# Tuning a minibinder against a Pseudonocardiaceae PH domain-containing protein

The target is a PH domain-containing protein from Pseudonocardiaceae, and the sequence here may be one domain of it. Its site combines a stretch of β-sheet with helices and loops from both ends of the chain.

Target sequence: MAPSRDEETAQWVAELTELAELYRSAEADGSAEAVSHAGWHAGALLGTTAANGRLLAYKDSGPEAECVFRAGERTLFNIMSGGYGSDTSERGFAVWSSRPGVLGAVDAGVSRLEVADADGVVVPADIVAHTFAVDVDLGPAPQTVDEVFAPWEPPELTVRVYGEGDVLRYEGPLLLT

Starting minibinder, 74 residues: MNKQFVRRFLLDYGFPAEDVTDEAIEKLAKILEEAERNPEATPVPGRYIEKAGYAIWISTPSPGRKRIQIVKLR

Predicted starting complex, target first:
């Protein structure tokens, strides 16, 4: 059973405060800036099973981190700096993470995002503030260490992005090659 | 480097949990250690740090972007 959104936010704030010192310490090789965790909010949740949940965290500037939940396992945190997955100007959305499923950012004017899966079945995205999650099948997981680092060819899935009044703003590939 | 971190690294990249073997963990650990030791020989150089009960991997997957993966150790 996944925790409520309020419980997730409280857990995030408590742990992010501790991680601020560790992140700053990890960057201490003369170029590090302190990471401010003020203003973190829980965004879209991708939870395909109880074993593989991902919660995207964002600030006013866009998504910056994710927390990965695994049944019976401790929390994993991924932080991406440099504005990764935040430029929604061209397509109305941007991908932050893929496989399993897709997490990312949406433009403020986006009201709906839908993906046609390989069988043509429409899968709606969950949109929370500036973020989205869509639970689509992206093909088999890697089975060897070498496959983890091999170039991945994403499936050809179509996304439709809608604005106010159900106006279609973008139609094209969900994942770019 | 800590085997628990390497296990979580594999899982983060989508490697199935039930198939994470000691062999897979050892192979990835060697790849990451070489990426740290010889940054010219890898597309994604990185650095491993343990501090305060956490394992931290810092890498540069593309220009201008840093990825920081943090695992709470047991």
């Amino acid at each position: 059973m996944a925790p409520s959104r309020d419980e997730e936010t409280a857990q995030w704030v408590a742990e992010l405060t501790e991680l601020a010192e560790l992140y700053r310490s990890a960057e201490a090789d003369g170029s590090a800036e302190a990471v401010s965790h003020a203003g973190w909010h829980a965004g879209a949740l991708l939870g395909t099973t109880a074993a593989n949940g991902r919660l995207l965290a964002y600030k006013d500037s866009g998504p910056e981190a994710e927390c990965v939940f695994r049944a019976g396992e401790r929390t994993l945190f991924n932080i991406m700096s440099g504005g990764y997955g935040s430029d929604t100007s061209e397509r109305g959305f941007a991908v932050w993470s893929s496989r399993p499923g897709v997490l990312g950012a949406v433009d403020a004017g986006v009201s709906r995002l839908e993906v046609a899966d390989a069988d043509g079945v429409v899968v709606p995205a969950d949109i929370v503030a500036h973020t989205f999650a869509v639970d689509v099948d992206l093909g088999p997981a890697p089975q060897t260490v070498d496959e983890v680092f091999a170039p991945w060819e994403p499936p050809e899935l179509t996304v439709r992005v809608y604005g106010e009044g159900d106006v279609l703003r973008y139609e094209g590939p969900l994942l770019l090659t | 480097m800590n085997k628990q971190f390497v296990r979580r690294f594999l899982l983060d990249y989508g490697f199935p949990a039930e198939d994470v073997t000691d062999e897979a963990i050892e192979k990835l650990a060697k790849i990451l250690e070489e990426a740290e030791r010889n940054p010219e020989a890898t597309p994604v150089p990185g650095r491993y740090i343990e501090k305060a009960g956490y394992a931290i991997w810092i890498s540069t997957p593309s220009p201008g972007r840093k990825r920081i993966q943090i695992v709470k150790l047991r």

All structures and all shifts in binding are computed predictions, with no measurement to confirm them. Each round makes one replacement in the working design, the best binder so far.

## The binder's helices and second strand

Round 1 tries Q4Y, and predicted binding is unchanged. Binder Gln4, in the first helix, only grazes target Arg74, and tyrosine likewise just brushes target Glu73. The ring seems to find little to pack against, and Gln4 stays.

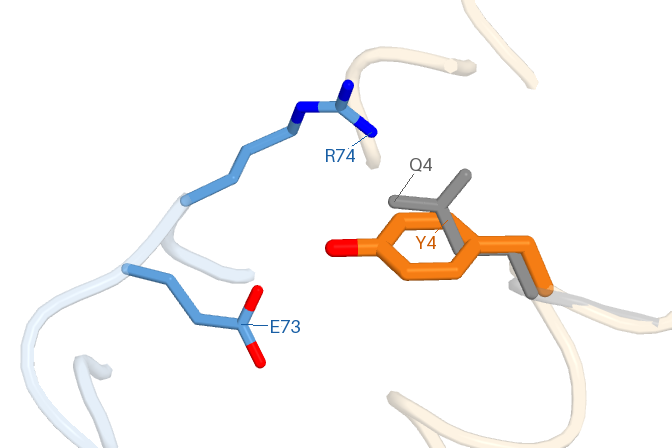
Q4Y beside target Glu73 and Arg74, with the old side chain in gray, the new one in orange and target residues in blue. Throughout, dashed lines are the polar contacts of just the one model drawn; some don't hold up in repeat predictions, and the text doesn't count them.

L28Y, in the second helix, ranks level with the working design. Leucine and tyrosine both lie against target Val145 and Phe149. This hydrophobic patch apparently accepts the larger ring without rewarding it, so Leu28 remains.

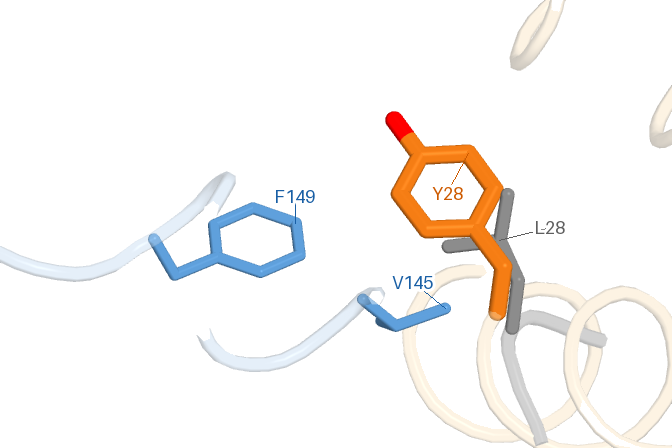
L28Y beside target Val145 and Phe149.

With Q4E, the ranking again holds steady. Glutamate gives up the faint touch on target Arg74 and finds no lasting partner, despite the opposite charge. The replacement is not kept.

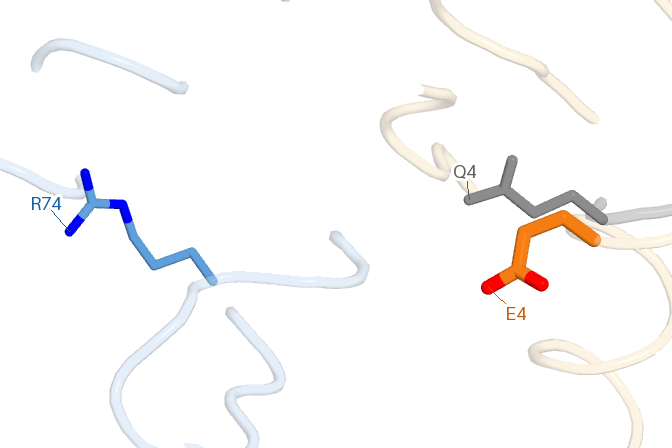
Q4E near target Arg74.

Y54S ranks far worse and is dropped. Binder Tyr54, on the second strand, rests against Leu19 and Leu22 of a target helix, while the serine variant cannot be placed reliably on the target. Serine is probably too small and polar to cover these leucines.

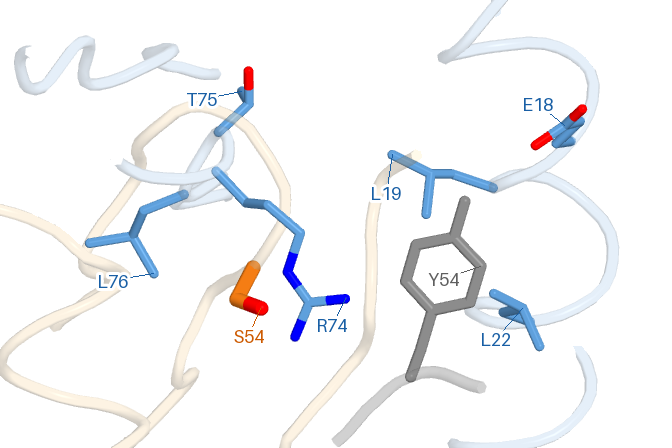
Y54S laid onto the working design's pose, with target Glu18, Leu19 and Leu22.

## Around target Arg70

In round 5, R8E greatly increases predicted affinity. Arg8, in the binder's first helix, forms a salt bridge with target Glu73 and a hydrogen bond to the backbone of target Arg74. Glutamate switches partners, pairing with target Arg70 while hydrogen bonding to and resting on target Thr75. Binder Phe9 also gains contact with target Phe149. An acid plausibly suits this spot near the target's arginines better than another positive charge, and Glu8 enters the working design.

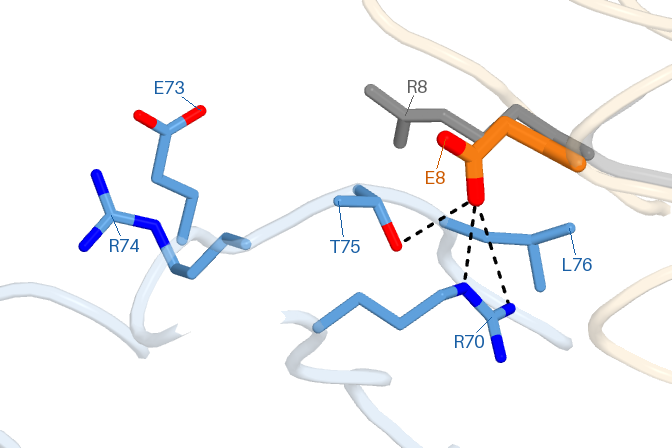
R8E among target Arg70, Glu73, Arg74 and Thr75.

E8D underperforms in silico. Aspartate keeps the charge but loses the salt bridge to target Arg70 and the hydrogen bond to Thr75, merely skimming target Thr75 and Leu76. Being one methylene shorter, it probably lacks the reach, so Glu8 stays.

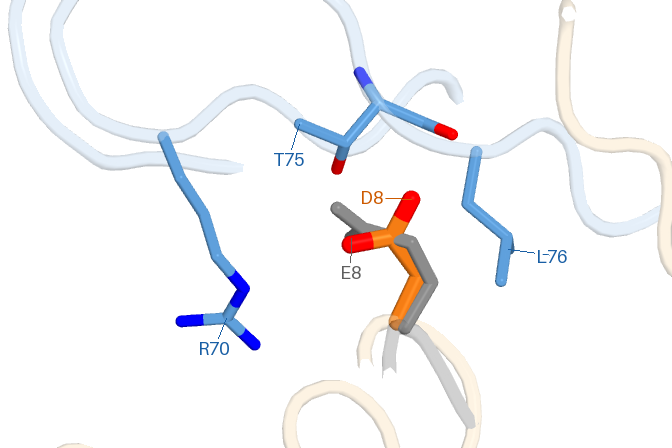
E8D with target Arg70, Thr75 and Leu76.

The calculation strongly disfavors L11E. Binder Leu11 lies along target Arg70 and hydrogen bonds to it through the backbone, whereas the variant has no dependable binding geometry. An acid beside arginine looks attractive, but it may sacrifice nonpolar packing and crowd negative charge between binder Glu8 and Asp12. Leu11 is retained.

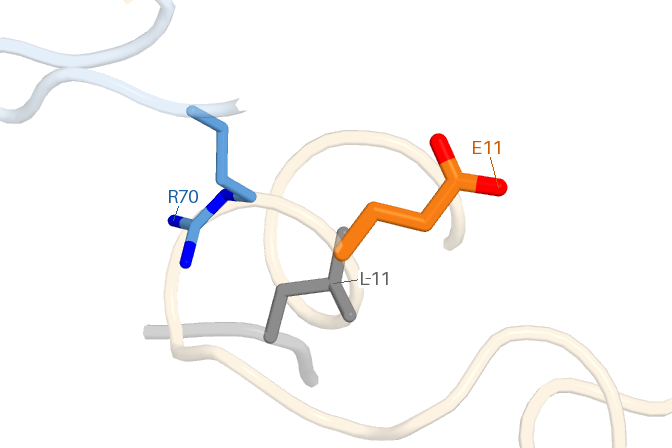
L11E laid onto the working design's pose, with target Arg70.

## The binder's first and third strands

R47S sharply reduces predicted binding. In the working design, Arg47 on the first strand leans on target Asp29 and forms a salt bridge with it. With serine, the arrangement of the complex becomes uncertain, perhaps because both charge and reach are gone. Arg47 stays.

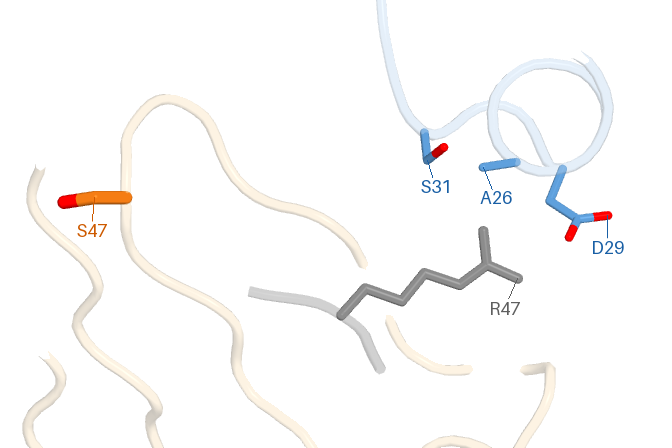
R47S laid onto the working design's pose, with target Ala26, Asp29 and Ser31.

Round 9 tests K66I, which ranks far worse and is discarded. Lys66, on the binder's third strand, touches target Ala32 and makes backbone hydrogen bonds with target Ser81. Isoleucine could in principle keep those bonds, yet the variant has no trustworthy placement. The contacts alone do not explain so large a loss.

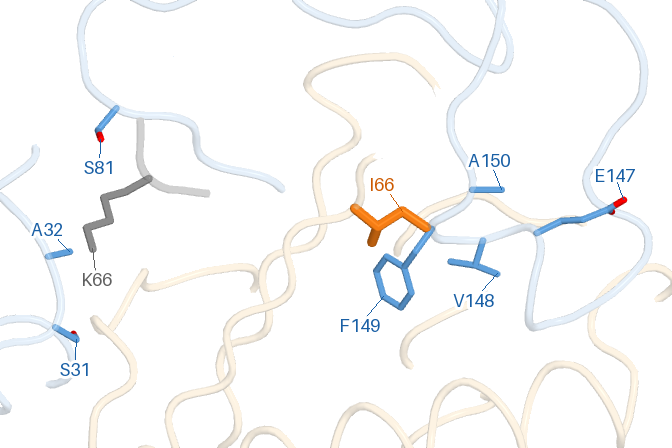
K66I laid onto the working design's pose, with target residues including Ala32 and Ser81.

## The target's Gln143 to Phe149 segment

Y13Q improves predicted binding and is carried forward. Binder Tyr13, in the first helix, sits against target Val148 and makes a backbone hydrogen bond to target Arg99. Glutamine keeps only the Val148 contact, and binder Ile68 loses its packing against target Ile79. A slimmer, more flexible side chain may fit more easily, but the contacts show no clear reason for the gain.

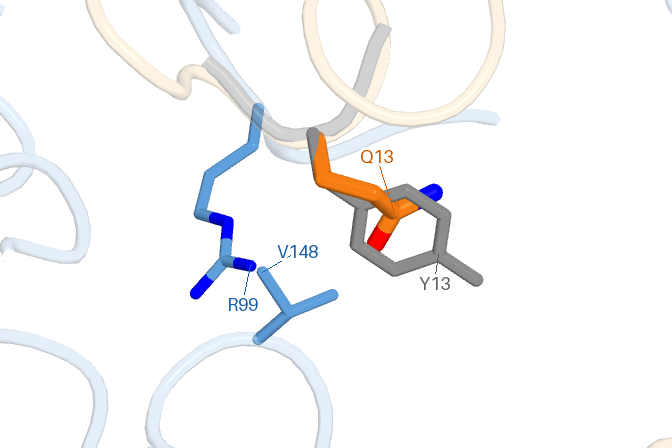
Y13Q with target Arg99 and Val148.

D19N, in a binder loop, leaves predicted affinity about the same. Aspartate has no stable partner, while asparagine hydrogen bonds to target Gln143, including its backbone, and binder Phe15 gains contact with target Val148. Losses may offset this: binder Phe9 leaves target Phe149, and binder Lys51 and Arg65 lose hydrogen bonds to target Ser25 and Gly82, respectively. Asp19 remains.

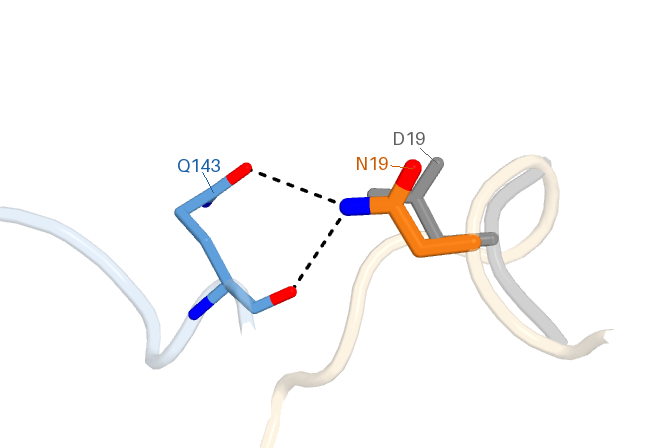
D19N beside target Gln143.

With I31L, predicted affinity decreases. Either isomer reaches from the second helix to target Phe149, but with leucine, binder Phe9 loses its own contact with that ring. Isoleucine's branching may let the neighbors fit together better, and Ile31 stays.

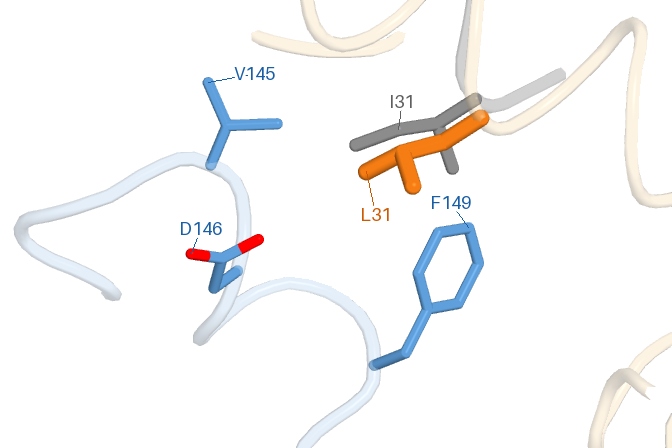
I31L with target Val145, Asp146 and Phe149.

## The target's Tyr84 loop and N-terminal helix

R65L ranks about even with the working design and is not adopted. Arg65, in a binder loop, lies against target Gly82 and Tyr84 and hydrogen bonds to the Gly82 backbone. Leucine instead contacts target Met80 and Tyr84. Elsewhere, binder Ile58 meets target Tyr23, and binder Lys72 pairs with target Glu15. The exchange appears to balance out.

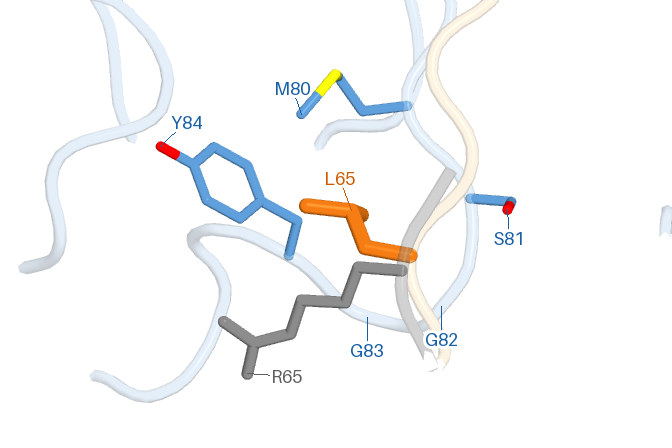
R65L with target Met80, Gly82 and Tyr84.

Y54V underperforms by a wide margin in silico. Binder Tyr54 now covers target Glu18, Leu19 and Leu22 and hydrogen bonds to Glu18, whereas valine reaches only Leu22. Binder Ile68 regains its packing against target Ile79, while binder Arg65 loses its bond to target Gly82. Together with Y54S, this suggests that neither a small polar nor a small hydrophobic residue can stand in for the ring. Tyr54 is kept.

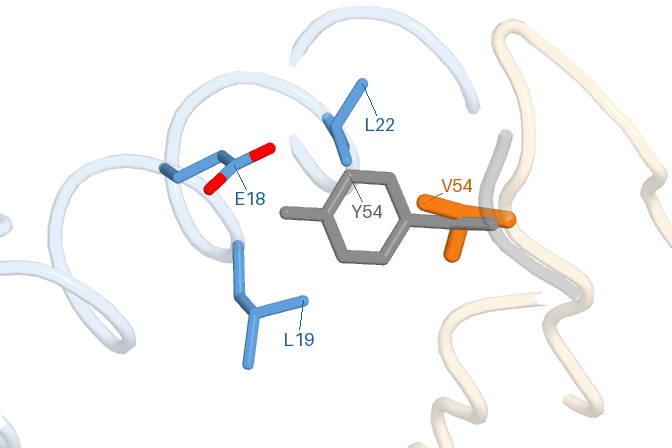
Y54V against target Glu18, Leu19 and Leu22.

## The helix faces at target Phe149 and Arg70

L28A is favored by the calculation and joins the working design. Alanine gives up leucine's contact with target Val145 but still touches Phe149. Binder Leu10 and Phe15 gain packing against target Val148, although Phe15 leaves target Gln143 and binder Arg65 loses its bond to target Gly82. Since tyrosine is neutral at position 28, bulk seems tolerable, but a small residue may let its neighbors settle closer to the target.

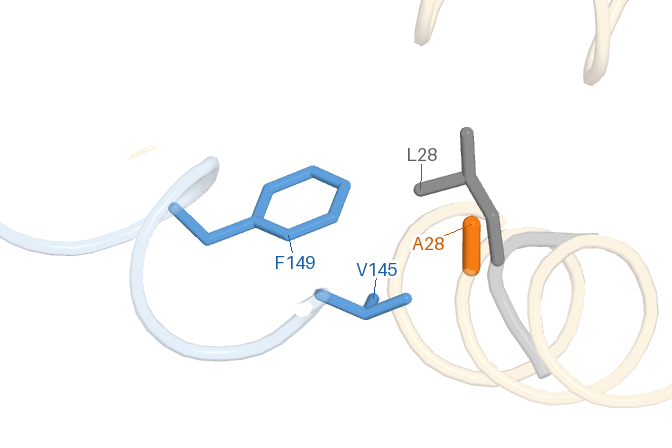
L28A beside target Val145 and Phe149.

L11Y brings no appreciable change in predicted binding. Tyrosine lies against target Arg70 as leucine does, and binder Arg47 gains a salt bridge with target Glu27. Set beside L11E, this suggests that the position needs an uncharged packing surface more than a particular shape. Leu11 stays.

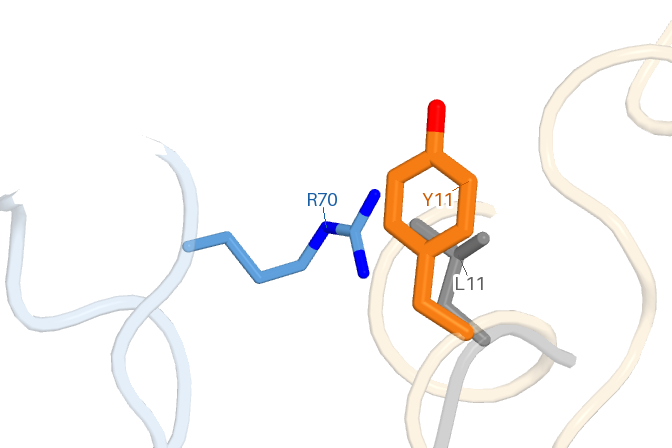
L11Y beside target Arg70.

## The whole interface

The best design overall carries R8E, Y13Q and L28A. It ranks far better than the start, and its interface is predicted with confidence.

Final sequence: MNKQFVREFLLDQGFPAEDVTDEAIEKAAKILEEAERNPEATPVPGRYIEKAGYAIWISTPSPGRKRIQIVKLR

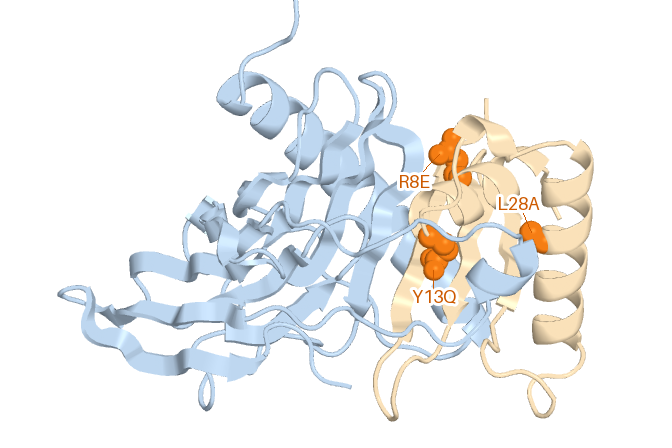
The final complex, with the target in pale blue, the binder in pale orange and side chains that differ from the start as orange spheres.

Near target Arg70 and Thr75, the predictions favor a binder with glutamate at position 8 and leucine or tyrosine at 11. Over target Leu19 and Leu22, they favor the large ring of binder Tyr54. Around target Val148 and Phe149, fit appears to matter more than bulk: glutamine at 13, alanine at 28 and isoleucine at 31 accompany packing by binder Phe9, Leu10 and Phe15.

The predictions also favor keeping binder Lys66, on the strand whose backbone pairs with target Phe77, Ile79 and Ser81. The same holds for binder Arg47, although its salt bridge is absent from the final model. Binder positions 4, 19 and 65 tolerate the replacements tried. The choices to avoid are arginine or aspartate at 8, glutamate at 11, leucine at 31, serine at 47, small side chains at 54 and isoleucine at 66.